Mutants of a minibinder against a DUF1320 domain-containing protein

The target is a DUF1320 domain-containing protein from Alphaproteobacteria.

Target sequence: MPHYATLDDLVLAAGQEEINQIADRDGSGAPDPEAVEAALTRADSIINGYVAGRYALPLAEVPALVRTWAVAIARYSLHRYDLDKESRPRVDYEDAMRDLRDLAAGKVTLPIADGSQPAQAGGGTVMAAHPRRPRFSPEGWLR

Starting binder sequence: SAMEERLEQLYSRYYSNYLAQRDWAIEMYEEGDEDALDDFEDWLEEFLEFFAESYQAIVEEFQ

Predicted complex (target, then binder):
Amino acid sequence: MPHYATLDDLVLAAGQEEINQIADRDGSGAPDPEAVEAALTRADSIINGYVAGRYALPLAEVPALVRTWAVAIARYSLHRYDLDKESRPRVDYEDAMRDLRDLAAGKVTLPIADGSQPAQAGGGTVMAAHPRRPRFSPEGWLR
Amino acid sequence: SAMEERLEQLYSRYYSNYLAQRDWAIEMYEEGDEDALDDFEDWLEEFLEFFAESYQAIVEEFQ
């Protein structure tokens, strides 16, 4: 499954030298494919977790803004260690997270034609109480 | 039903995000970030509010 962003997208945004340093896990000076894969997967999971309340997933087309969020989150994840709050990767990450929170709250929409409503499946169905809601709690998740 | 499927997707996506954030917080704590677990707990409180709001919004959409 393709991620929202690619390694090439990371390189375009941060530059090859930075990506070589932050994604290197064996001292070779090259990005570790498993570290990159994990960072991109983490970015997808975070983005989807904020978007799913407003949009049906998968998105029909991935707008450039979503790719920008994925790059910012993955870049931040690859740094792994303390970043100054004023560093560009930290600022871009915080901006992406603010945008995702605003999207989830309905303050902004994605720049796509179908961004306002989930798709409607069959009509007229009576909904029973959903069993998953009673088990949704922080303690349940940590167990 | 359409609502049930939508709520199931919402739960699945929120849970995946929770796991991603939890695993990251544990990694940072193990690397020496003494605040990582407390920061994760603060994030989780806010995240659960978003889940509740999203759940309610979906229920209202299908009324």

All structures and changes in binding described here are computed predictions, not measurements.

Does the double mutation N17L and Y18E do anything to binding at all?

Prediction: Yes, it should weaken it greatly. On the binder's first helix, Asn17 rests against target Ile46 and Gly49, and Tyr18 against target Leu142. The mutant cannot be placed reliably on the target. Putting a charge where a ring met leucine may be costly, but the two mutations cannot be judged separately.

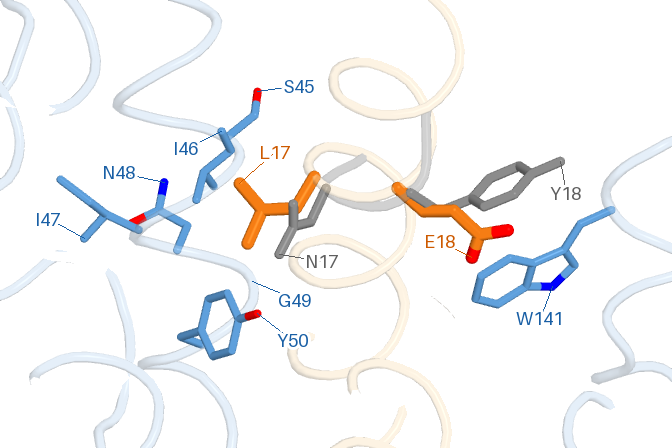
N17L and Y18E laid onto the earlier pose, with old side chains gray, new ones orange, and target residues, including Ile46, Gly49 and Trp141, blue. Each close-up shows one of several predicted models, with close polar atoms joined by dashes; the text follows the consensus of the predictions, so the two can differ.

In which direction does F47L shift affinity for the target?

Prediction: Downward; affinity likely drops sharply. Phe47, on the binder's second helix, only grazes target Gly49, yet with leucine there the binder finds no convincing position. So light a contact does not explain the loss, though the ring might support the binder's own fold.

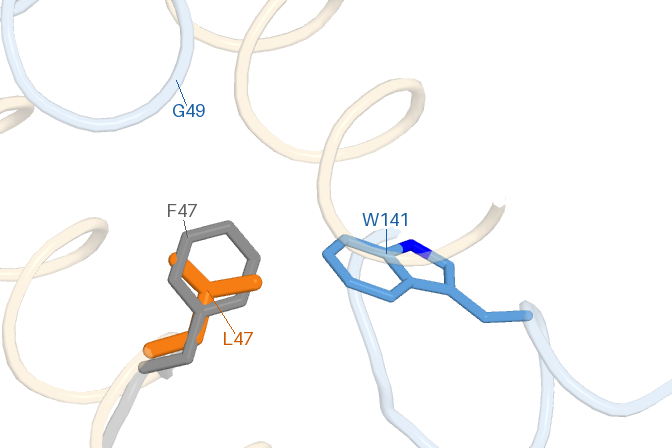
F47L laid onto the earlier pose, with target Gly49 and Trp141.

Judge the A2E mutant: does binding to the target drop?

Prediction: No, it should hold about steady. At the start of the binder's first helix, neither alanine nor glutamate keeps contact with the target, which may be why the charge is tolerated. The binder shifts, and its Glu27 loses a salt bridge to target Arg42. The starting design remains the running best.

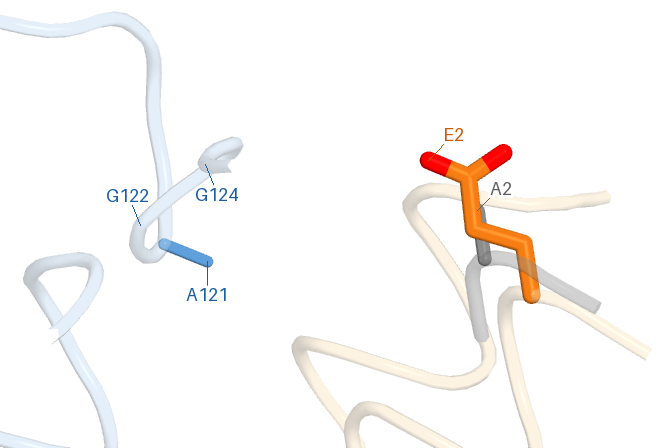
A2E, with target Ala121, Gly122 and Gly124.

Would R22M strengthen how the binder grips the target?

Prediction: No, the expected grip is far weaker. Arg22, on the binder's first helix, just brushes target Trp141, and the methionine mutant has no dependable bound arrangement. Methionine keeps a long side chain but removes the positive charge; the contacts do not show why that should matter so much.

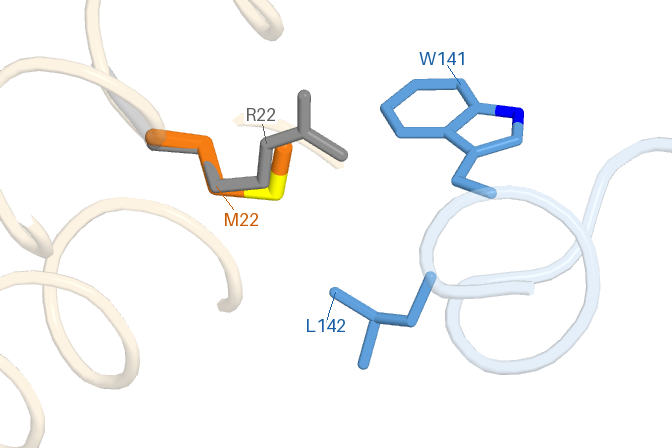
R22M laid onto the earlier pose, with target Trp141 and Leu142.

Which direction does the affinity for the target move with S54N?

Prediction: Steeply downward in the model. Ser54, on the binder's second helix, lightly touches target Gly53, and with asparagine the binder's placement becomes uncertain. There may be too little room beside the target's backbone for anything much larger than serine.

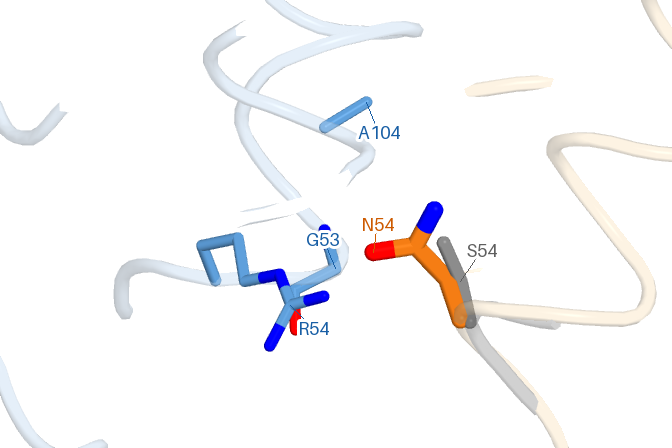
S54N laid onto the earlier pose, with target Gly53, Arg54 and Ala104.

Is F50I likely to hurt the interaction with the target?

Prediction: No, it should actually help. Phe50, on the binder's second helix, lies against target Tyr50, Arg101 and Ala104, while isoleucine keeps only the Tyr50 contact. The binder shifts, and its Glu27 loses the salt bridge to target Arg42. A compact, branched hydrophobic side chain may sit more comfortably against the tyrosine ring, despite touching less. F50I joins the running best.

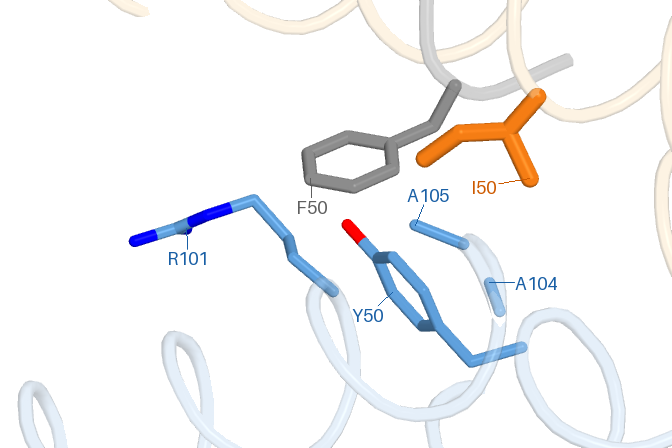
F50I, with target Tyr50, Arg101, Ala104 and Ala105.

Do E45L and A57E together do anything to binding at all?

Prediction: Not really, they are expected to be neutral. Neither position on the binder's second helix has a lasting target contact beforehand. Afterward the pose shifts, Leu45 grazes target Pro134, Glu57 forms a salt bridge with target Arg54, and binder Glu27 pairs with target Arg42 again. Such charge pairs may barely repay the cost of shedding water. Neither mutation is kept.

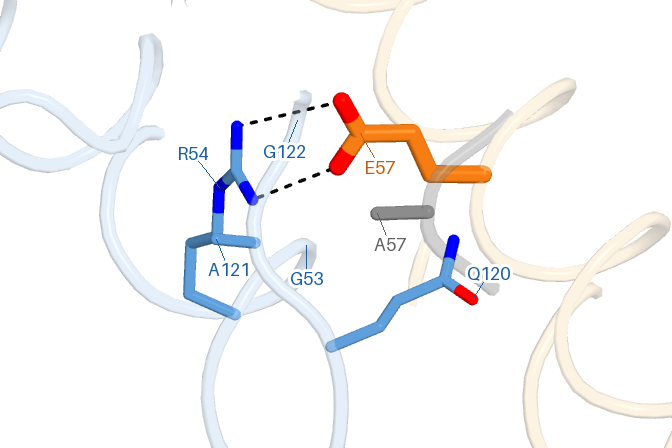
A57E, with target residues including Gly53 and Arg54.

In which direction do Y11F and N17A together shift affinity for the target?

Prediction: Downward; affinity likely falls a long way. On the binder's first helix, Tyr11 skims target Trp141, whereas Phe11 settles against target Leu142. Binder Asn17 fits against target Ile46 and Gly49, but Ala17 hardly reaches them or Ser45. The binder moves: its Asp33 leaves target Tyr81 for a salt bridge with Arg90, its Asp35 pairs with target Lys85, and its Trp43 leans on target Tyr50. Lost packing at position 17 is a plausible cause, but Y11F may share the blame.

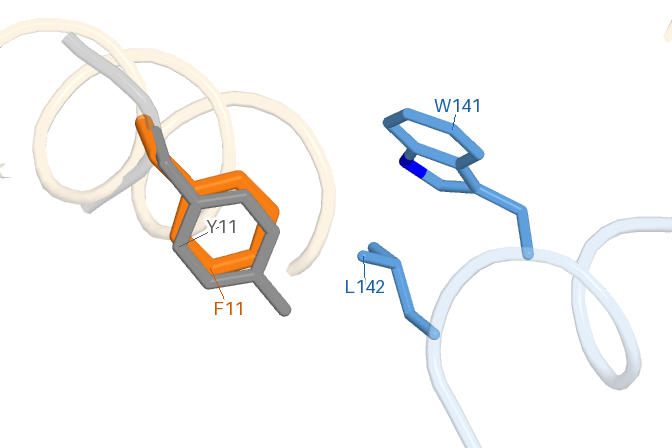
Y11F, with the old binder laid onto the new pose beside target Trp141 and Leu142.

Judge the Y14L mutant: does binding to the target drop?

Prediction: No, modelled binding climbs. Tyr14, on the binder's first helix, presses on target Gly49 and hydrogen-bonds to its backbone. Leucine keeps the packing without the bond, and the pose shifts, bringing binder Ile58 against target Gly53. The smaller side chain may let the helices seat better on this glycine-bearing stretch. Y14L is carried forward with F50I.

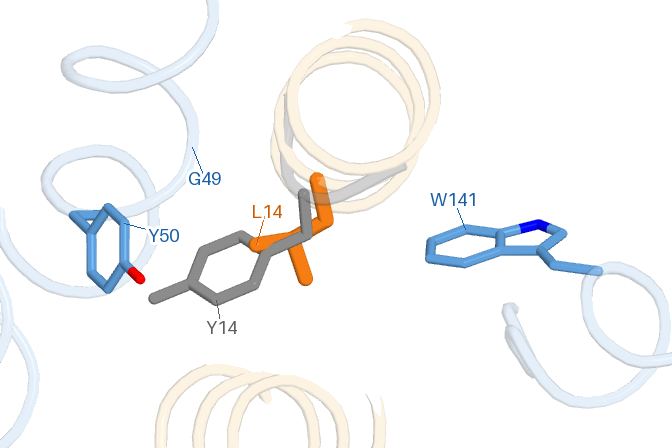
Y14L, with target Gly49, Tyr50 and Trp141.

Would D33W with S54H strengthen how the binder grips the target?

Prediction: No, the pair should weaken the grip severely. Asp33, in the binder's loop, rests on target Tyr81, and binder Ser54 grazes target Gly53. With both enlarged, no trustworthy complex emerges. Crowding at position 54 would agree with S54N, although the loop tryptophan could also contribute.

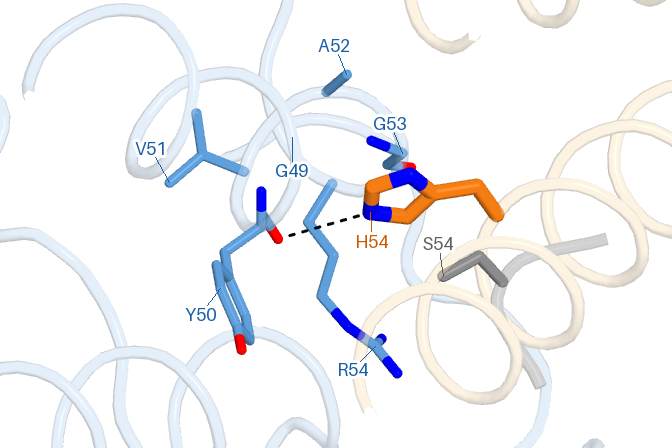
S54H, with the target stretch from Gly49 to Arg54.

Which direction does the affinity for the target move with Y15R and F51S?

Prediction: Far downward, as computed. Tyr15, on the binder's first helix, meets target Trp141, while Phe51, on its second, nestles against target Pro131, Phe136 and Pro138. The mutant has no reliable placement. These ring-rich target residues probably suit aromatic partners better than a charged or small polar one, though neither mutation is tested alone.

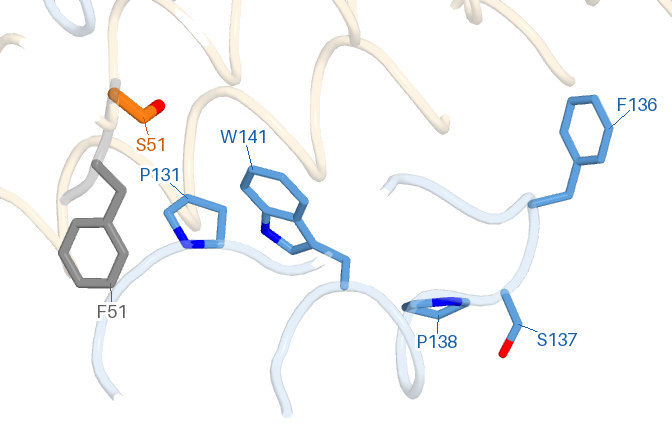
F51S, with target residues including Pro131, Phe136 and Pro138.

Is W24Y likely to hurt the interaction with the target?

Prediction: Yes, it likely hurts a great deal. Trp24, on the binder's first helix, spans target Arg42, Tyr76, Ser77 and Arg80. Tyrosine keeps all but Arg80, and as the pose shifts, binder Glu27 swaps its salt bridge from target Arg80 to Arg42. Tryptophan's broad double ring seems to fill this site as a single ring cannot.

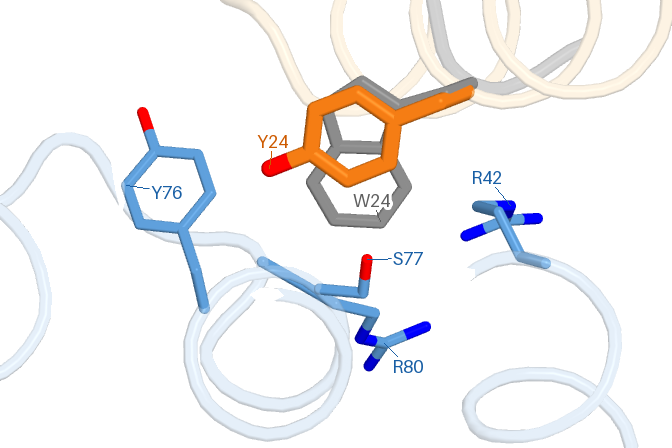
W24Y, with target Arg42, Tyr76, Ser77 and Arg80.

Does Y18H do anything to binding at all?

Prediction: Yes, it is expected to weaken it greatly. In the running best, first-helix Tyr18 lies against target Trp141 and hydrogen-bonds to its backbone; histidine holds no lasting contact. The binder shifts, and its Tyr15, Phe51 and Ile58 part from target Trp141, Pro131 and Gly53, respectively. Histidine is probably too short and polar to replace tyrosine, which could also apply to the earlier Y18E.

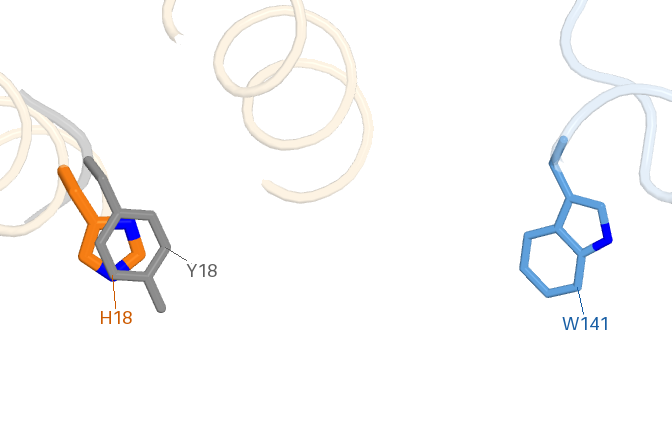
Y18H, with target Trp141.

In which direction does R13A shift affinity for the target?

Prediction: Upward; affinity likely rises. Arg13, on the binder's first helix, stretches across target Asn48, Ala52 and Leu57, while alanine touches only Asn48. Binder Trp24 gains contact with target Ile46 and Tyr93, and binder Glu27 pairs with target Arg42; both, along with binder Met28, let go of target Arg80. Removing a long, charged side chain may help the helix settle, though the contacts leave the cause open. R13A enters the running best.

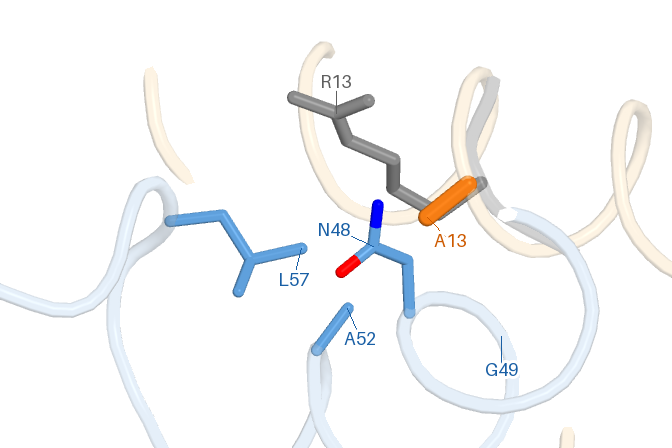
R13A, with target Asn48, Gly49, Ala52 and Leu57.

Judge the mutant carrying L14S and L44I: does binding to the target drop?

Prediction: No, it should climb. Binder Leu14 sits against target Gly49, whereas serine only brushes Gly49 and Trp141. On the binder's second helix, Leu44 contacts target Trp141 and Leu142, but isoleucine has no steady partner. Elsewhere, binder Met28 gains target Tyr81, and binder Glu31 stops packing against target Arg80. These thinner contacts do not explain the gain. Less bulk near Gly49 would fit with Y14L, but neither mutation can take the credit alone. Both are kept.

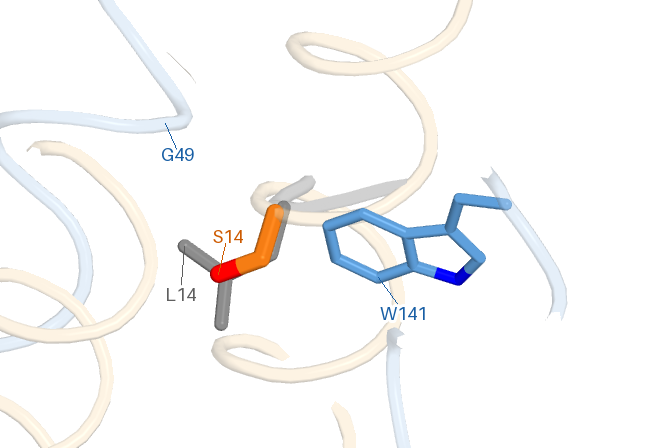
L14S, with target Gly49 and Trp141.

Would S16H strengthen how the binder grips the target?

Prediction: No, modelled binding stays roughly where it was. At this position on the binder's first helix, serine and histidine alike only skim target Ser45, suggesting an edge with room to spare. Binder Tyr11 gains contact with target Trp141, without evident benefit. The mutation is not kept.

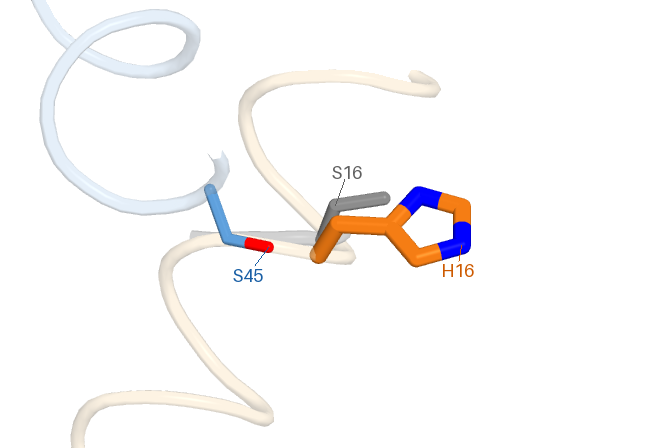
S16H, with target Ser45.

The best design overall carries R13A, Y14S, L44I and F50I. It has a confidently modelled interface and is predicted to bind far better than the start.

Final binder sequence: SAMEERLEQLYSASYSNYLAQRDWAIEMYEEGDEDALDDFEDWIEEFLEIFAESYQAIVEEFQ

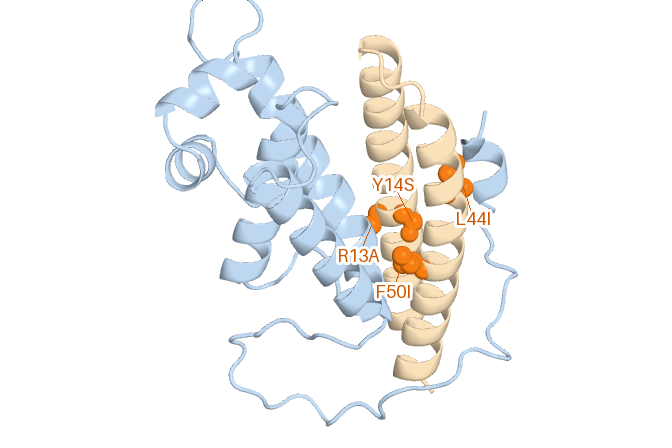
The whole final complex, with the target pale blue, the binder pale orange, and side chains that differ from the start as orange spheres.

Against this target, the predictions favor large aromatic anchors. On the binder's first helix, these are Trp24, against target Arg42, Ile46, Tyr76, Ser77 and Tyr93, and Tyr18, against target Trp141. On its second, Phe47 ends up against target Gly49, Tyr50 and Trp141. Paired mutations suggest, less firmly, keeping binder Tyr15 and Phe51 aromatic toward the target stretch from Pro131 to Trp141, and binder Asn17 beside target Ile46 and Gly49. Binder Arg22 is also favored over methionine, for unclear reasons.

Around those anchors, the predictions favor less bulk on the binder: alanine at 13, serine at 14 together with isoleucine at 44, isoleucine at 50 and serine at 54, facing the target from Asn48 to Gly53 in every case but 44. Binder Glu27, Glu31 and Glu46 pair with target Arg42, Arg80 and Arg101, respectively, but a mutant with extra salt bridges shows no predicted gain. The changes to avoid, by these predictions, are shrinking the aromatic anchors, replacing them with polar or charged side chains, and enlarging binder Ser54 beside target Gly53.